Researcher: The target is an LTD domain-containing protein from a Deltaproteobacteria bacterium: MAVLAGCERAPLPLECEQIPSGAIAVTEVRGPQSGADTWGQWIEIANTTQESLGLAGLVLEIYKLDGSGRHQMVVRDHDARLDPGEYYVLGRFPPDSPPPHVDWGFEDDFSGDIYTDAVLEVRSCQQLLDRVVWRNLPSEGSLSYDGRLQPDAALNDDDANWCNDRTPSESDGGTQAGLPGTPKEANHPCE

The starting minibinder is: NQDEDEEYDRLFRIYLGRLLRQLRRAGNPNGPRSQRIRRRIIKVLRQYRRYLQRRLARQRAQQ

A model of the two together, with the target as the first chain:
Amino acid sequence: MAVLAGCERAPLPLECEQIPSGAIAVTEVRGPQSGADTWGQWIEIANTTQESLGLAGLVLEIYKLDGSGRHQMVVRDHDARLDPGEYYVLGRFPPDSPPPHVDWGFEDDFSGDIYTDAVLEVRSCQQLLDRVVWRNLPSEGSLSYDGRLQPDAALNDDDANWCNDRTPSESDGGTQAGLPGTPKEANHPCE
Amino acid sequence: NQDEDEEYDRLFRIYLGRLLRQLRRAGNPNGPRSQRIRRRIIKVLRQYRRYLQRRLARQRAQQ
């Protein structure tokens, strides 16, 4: 009885959608910043298809290059959808009140810093959708897949297609927000 | 706390301002780029409304 007091109506299990490999691609990673950082740490994914995708139960797993430090960040929004050609941002924030540039907060699943050298794998229903590897994640700006290219889970395996987005904020004059990247939008071209 | 709420409000103003400037710079106001930016603006406004509702509930629970 007491065990059930806080779970009178247990949440429905997350249903995952069968999503083909390559249908989702990682396009931007903003890690820990050396200065003011009100934009926070976040990971951006894109829908590479012409189909609307259900994201409930989507898993992002991060680990260090030696395979240690594994954490799974799960999209627990039962209503999350990602329309064709759009972007979705998971950030290190609480899941129920992420800031406006973030769609889902993963802080309850992983509260540490995004690793400076890491593997990131995206899965739905245990199907691997995309895998990216980075080294030397920028401490000023965000690691960005070249905005001249269409998001693509194979092309984002090539380090030459990534750069550090150091585009300044057009912000409110004197705030210490840090460099914003392009959350929820196409990335800037790499040189 | 109050510092965190002020920072959220600041990020909202900065991000919404960025989207509004992008919308003004879009060439065709009826084109697909303008429509995508408007959809993002609507999503951001809905997120902020939910945040304000949760903030109000927190403040009332602390009375």

Modeller: All structures and binding outcomes here are computed, not measured.

Researcher: Does binding survive R21A in the binder intact?

Modeller: Yes, it is predicted to stay about the same. Alanine gives up a salt bridge to target E170, which suggests that this pairing is dispensable. The starting design remains the baseline.

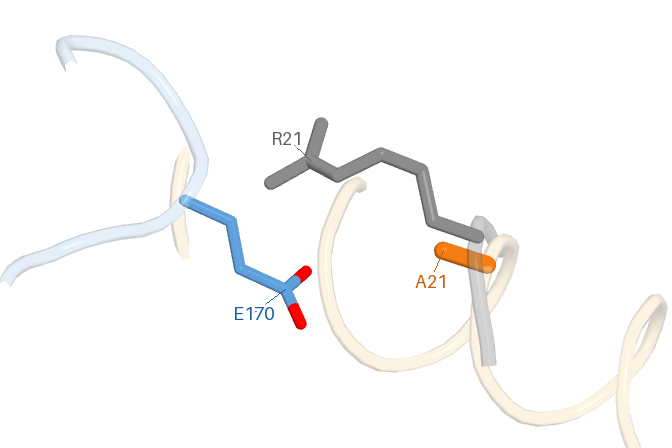
R21A near target E170, with the old side chain gray, the new one orange and target residues blue. Here and below, any dashes link polar atoms that lie close in one sampled model; some don't hold up in repeat predictions, and the text doesn't count them.

Researcher: With R40W, does the binder become less sticky toward the target?

Modeller: Yes, less sticky in the prediction. Binder R40, on helix 2, only grazes target Y87, K184 and E185. Tryptophan may be too bulky there, but the variant has no reliable pose to confirm that.

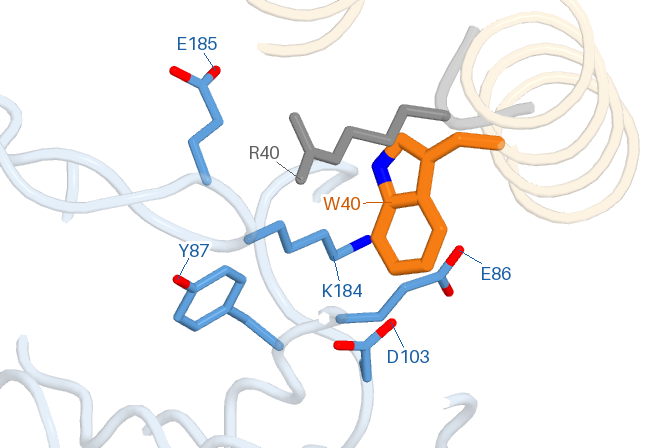
R40W beside target Y87, K184 and E185.

Researcher: Y8F/Y15A/R54Y: good idea or bad idea for binding?

Modeller: Bad idea; predicted binding drops. In the baseline, binder Y8, Y15 and R54 hydrogen-bond to the target backbone at P98, P183 and D96, respectively, and both tyrosines rest against target P100. The replacements remove those bonding groups, but the new pose is uncertain and none can be blamed alone.

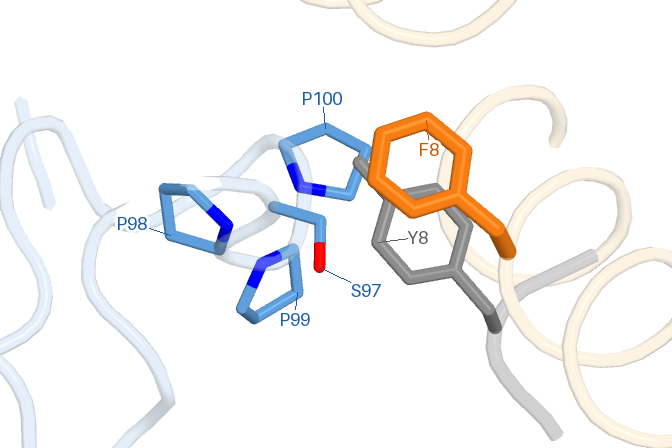
Y8F beside target P98, P99 and P100.

Researcher: Say whether R21H hurts or helps binding.

Modeller: It hurts, according to the prediction, and the binder cannot be placed with confidence. Losing the salt bridge to target E170 doesn't explain this, since alanine loses it harmlessly.

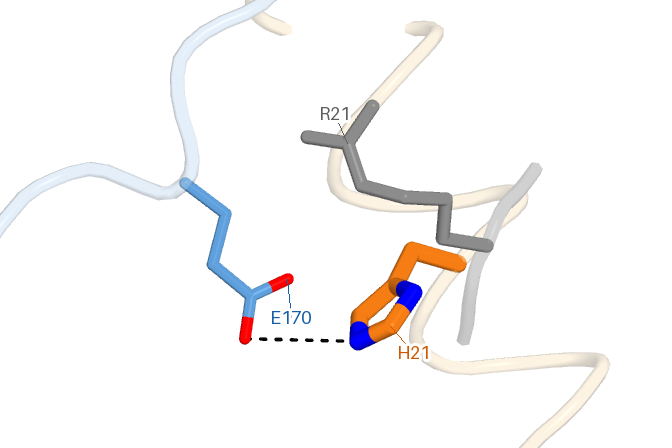
R21H near target E170.

Researcher: Does binding come through R21K/V44W/Q47F intact?

Modeller: No, it is expected to weaken. Beyond binder R21's salt bridge, the baseline has V44 grazing target P100 and Q47 hydrogen-bonding to the backbone of target P99 and V102. Large aromatic rings might crowd this loop, and phenylalanine cannot make those bonds, though the variant's geometry is unresolved.

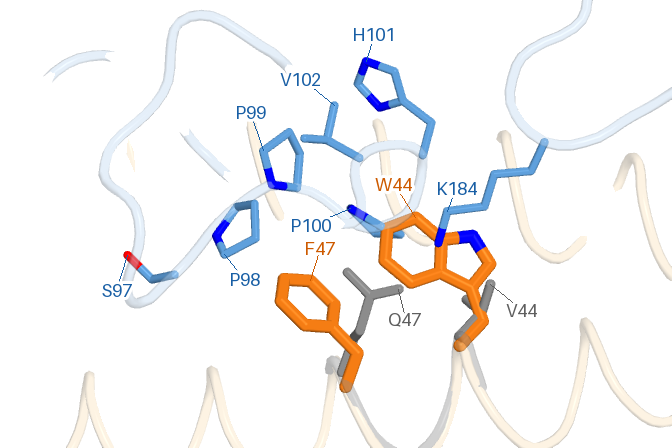
Q47F and V44W laid onto the baseline pose, near target P99, P100 and V102.

Researcher: Does L11I make the binder less sticky?

Modeller: No, about equally sticky as modelled. Leucine lies against target T38 and W39, whereas isoleucine meets T38, P100 and H101. Binder V44 gains packing while Y8, Y15 and Q47 lose hydrogen bonds to the target backbone, so the changes may offset each other. Leucine stays.

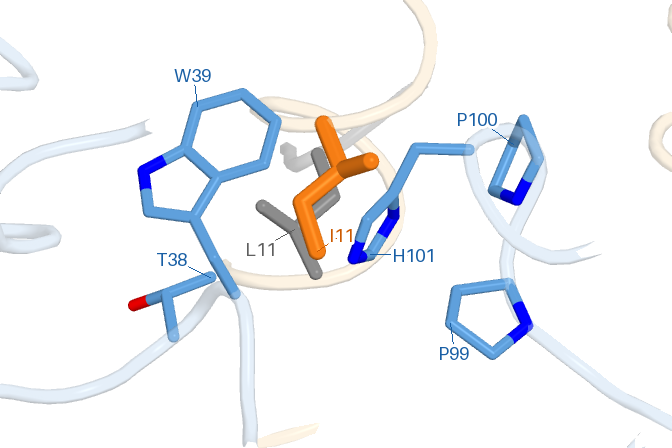
L11I among target T38, W39, P100 and H101.

Researcher: Is Y51H a good or bad idea for binding?

Modeller: Neither, really; predicted binding holds steady. The tyrosine has no lasting target contact and histidine only brushes target S97, so the position seems peripheral.

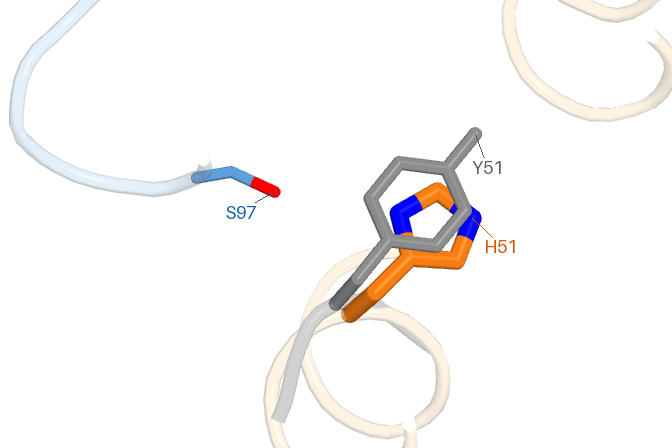
Y51H near target S97.

Researcher: Does R40Q hurt or help?

Modeller: Neither, in the prediction. Glutamine settles against target K184, which arginine only skims, but this neutral contact brings no clear gain. The baseline is still the starting design.

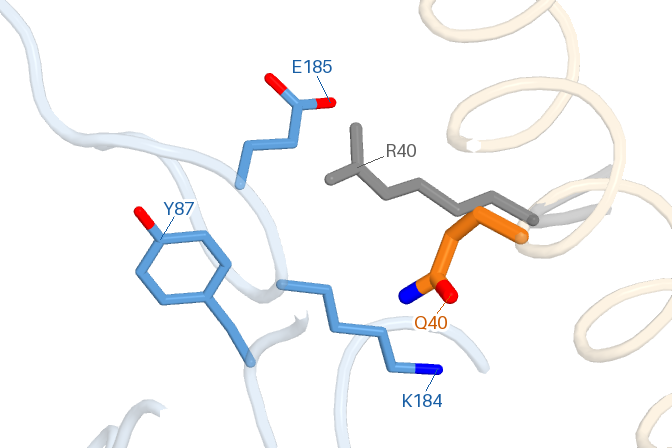
R40Q beside target Y87, K184 and E185.

Researcher: Does binding survive Q22R/R40E/K43R intact?

Modeller: Yes, and it is predicted to improve, making this the new baseline. Binder E40 forms a salt bridge with target K184, putting a complementary charge where a like charge was. Binder R22 lies against target E185 in place of glutamine's hydrogen bond. Binder R43, unlike the lysine, bonds to the backbone of target P100, though it sits near the positive K184. Binder Y8, Y15 and Q47 lose bonds to the target backbone, and this variant alone cannot apportion the credit.

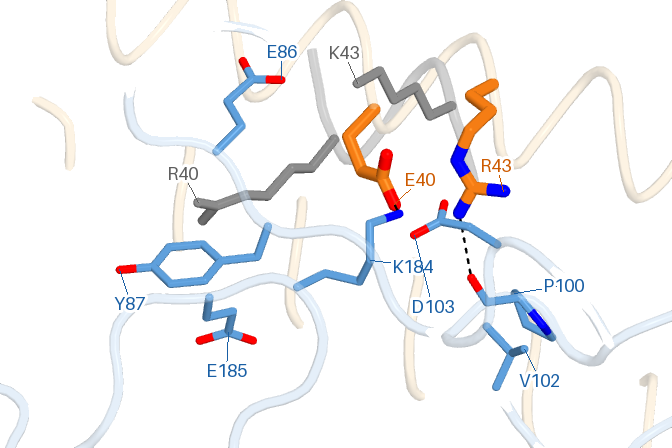
R40E and K43R near target P100, K184 and E185.

Researcher: With Y8N/Y15K/Q47K, does the binder become less sticky?

Modeller: Yes, far less sticky by prediction, with no dependable pose. In the baseline, binder Y8 and Y15 cover target P100, and binder Q47 bonds to the backbone of target P98. Aromatic rings stack well on proline, so losing both is a plausible cause, though the replacement at 47 may contribute.

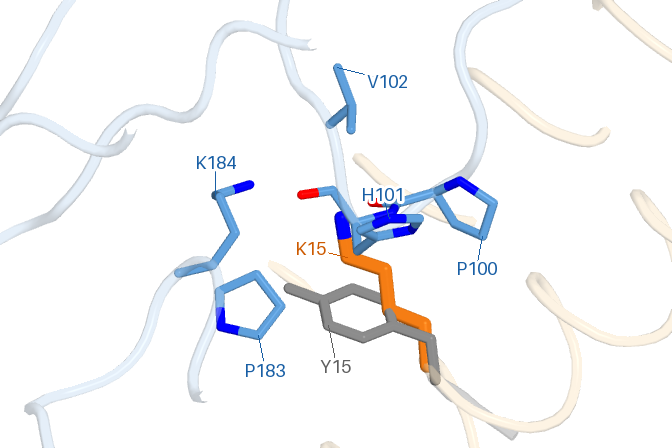
Y15K laid onto the baseline pose, near target P100, H101 and K184.

Researcher: E40Q: good idea or bad idea?

Modeller: Bad idea; computed binding drops. Glutamine still touches target K184 and hydrogen-bonds to its backbone, but the salt bridge disappears, and contacts shift elsewhere. Because the two side chains are so similar in size, this single replacement suggests that the negative charge matters.

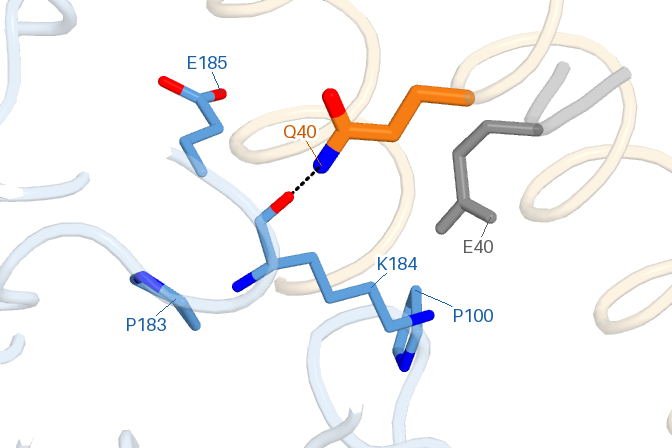
E40Q beside target P183, K184 and E185.

Researcher: Say whether R22K/E40D/Q47V hurts or helps.

Modeller: It hurts predicted binding badly, and the new contacts cannot be read reliably. All three side chains shorten. Lysine and aspartate may struggle to reach target E185 and K184, and valine cannot keep glutamine's bond to the backbone of target P98. Their separate effects are unknown.

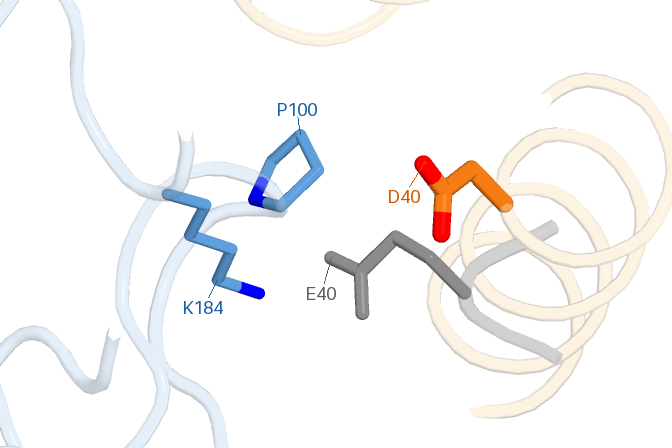
E40D near target P100 and K184.

Researcher: Does binding stay intact with R10F/Q47R/A61Q?

Modeller: Yes, and it improves in the prediction, so this becomes the baseline. Binder R47 bonds to the backbone of target P100, a contact binder R43 loses, and adds a salt bridge to target D103 despite the nearby positive K184. Binder F10 trades arginine's packing against target T175 for glancing contact with T38 and Q176, while binder position 61 stays out of contact. The new salt bridge is a likely contributor, but it isn't isolated.

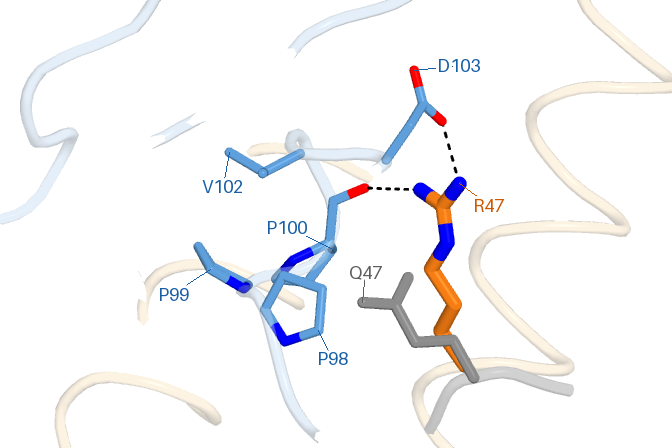
Q47R near target P98, P100 and D103.

Researcher: Is the L11A/R21A/R22I variant less sticky?

Modeller: Yes, less sticky as modelled. Binder A11 hardly reaches target T38 and W39, where leucine packs, and binder I22 loses arginine's salt bridge to target E185. Binder R47 also loses its pairing with target D103. Binder R21 has no steady contact in this baseline and tolerates alanine earlier, so the other two replacements are likelier causes.

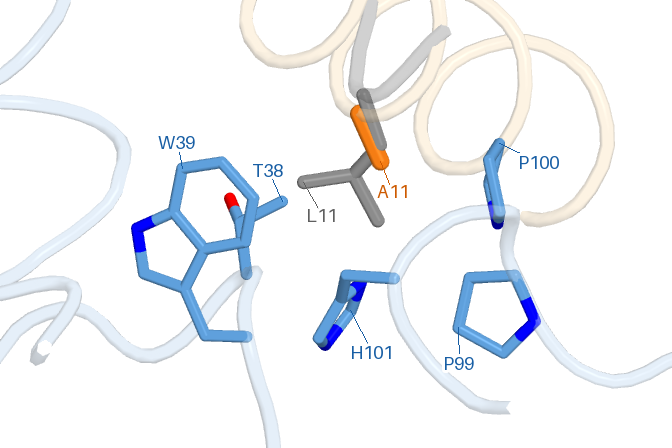
L11A near target T38, W39 and P100.

Researcher: R36L: good or bad for binding?

Modeller: Good; predicted affinity rises, and the replacement joins the baseline. Arginine lies against target E86 without forming a salt bridge, whereas leucine covers both G85 and E86. Binder Y15 also gains packing with target K184, and binder R39 a salt bridge with target D83. A compact nonpolar side chain may let helix 2 sit better here.

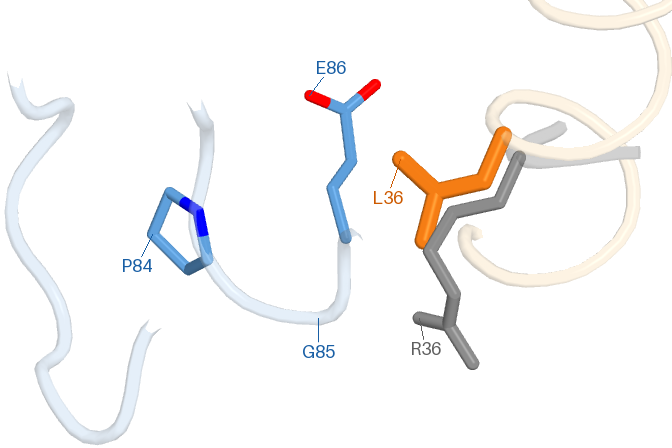
R36L beside target P84, G85 and E86.

Researcher: Does E4D/I14V/R33E hurt or help?

Modeller: Neither; expected binding is about the same, and the baseline stays. Binder positions 4 and 33 make no lasting target contact before or after. Binder V14 keeps isoleucine's packing against target W39 and also meets D172, so the smaller side chain seems sufficient.

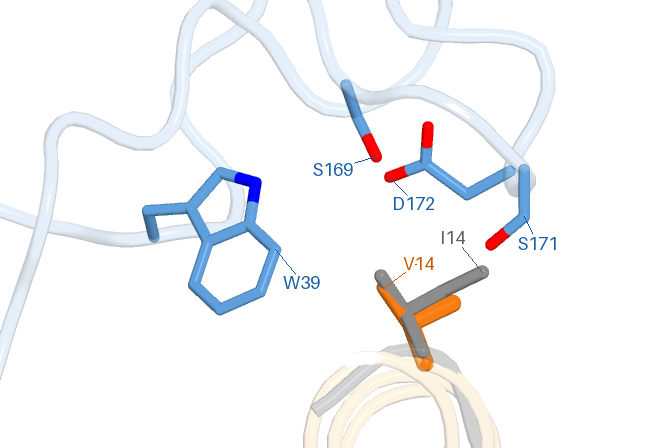
I14V near target W39, S171 and D172.

Researcher: Which design is best overall?

Modeller: The one carrying R10F/Q22R/R36L/R40E/K43R/Q47R/A61Q, which is predicted to bind far better than the start and has a confidently modelled interface: NQDEDEEYDFLFRIYLGRLLRRLRRAGNPNGPRSQLIRREIIRVLRRYRRYLQRRLARQRQQQ

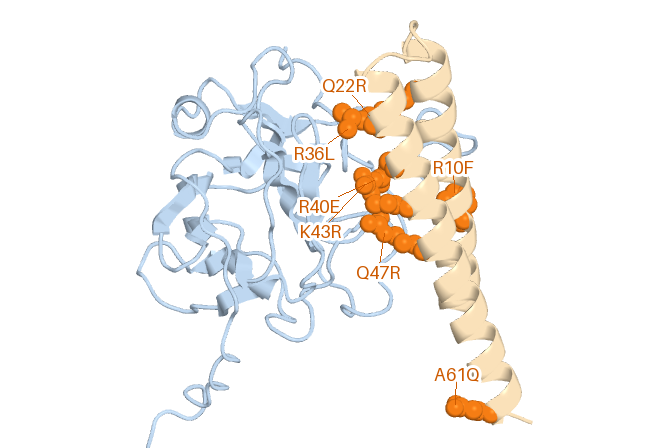
The whole final complex, with the target pale blue, the binder pale orange and side chains that differ from the start as orange spheres.

Researcher: What does this target want from a binder?

Modeller: The predictions favor nonpolar packing against its loops, surrounded by matched charges. On binder helix 1, that means aromatic Y8, F12 and Y15 around target P100, and aliphatic side chains at binder 11 and 14 near target T38 and W39. Binder R18 and R22 pair with target E185, and binder R21 and R25 with target E170, although the bridge from R21 appears optional.

On helix 2, the best-isolated preferences are leucine at 36, against target G85 and E86, and glutamate at 40, facing target K184. Binder arginines serve the acidic surroundings: R39 reaches target D83 and E86, R43 reaches target E86, and R47 reaches target D103 and the P100 backbone.

The predictions disfavor tryptophan at binder 40, neutralizing the glutamate there, and histidine at 21. On the weaker evidence of combined replacements, they also disfavor removing the rings at 8 and 15, adding aromatic bulk at 44 and 47, and shortening the side chains at 11, 22, 40 and 47.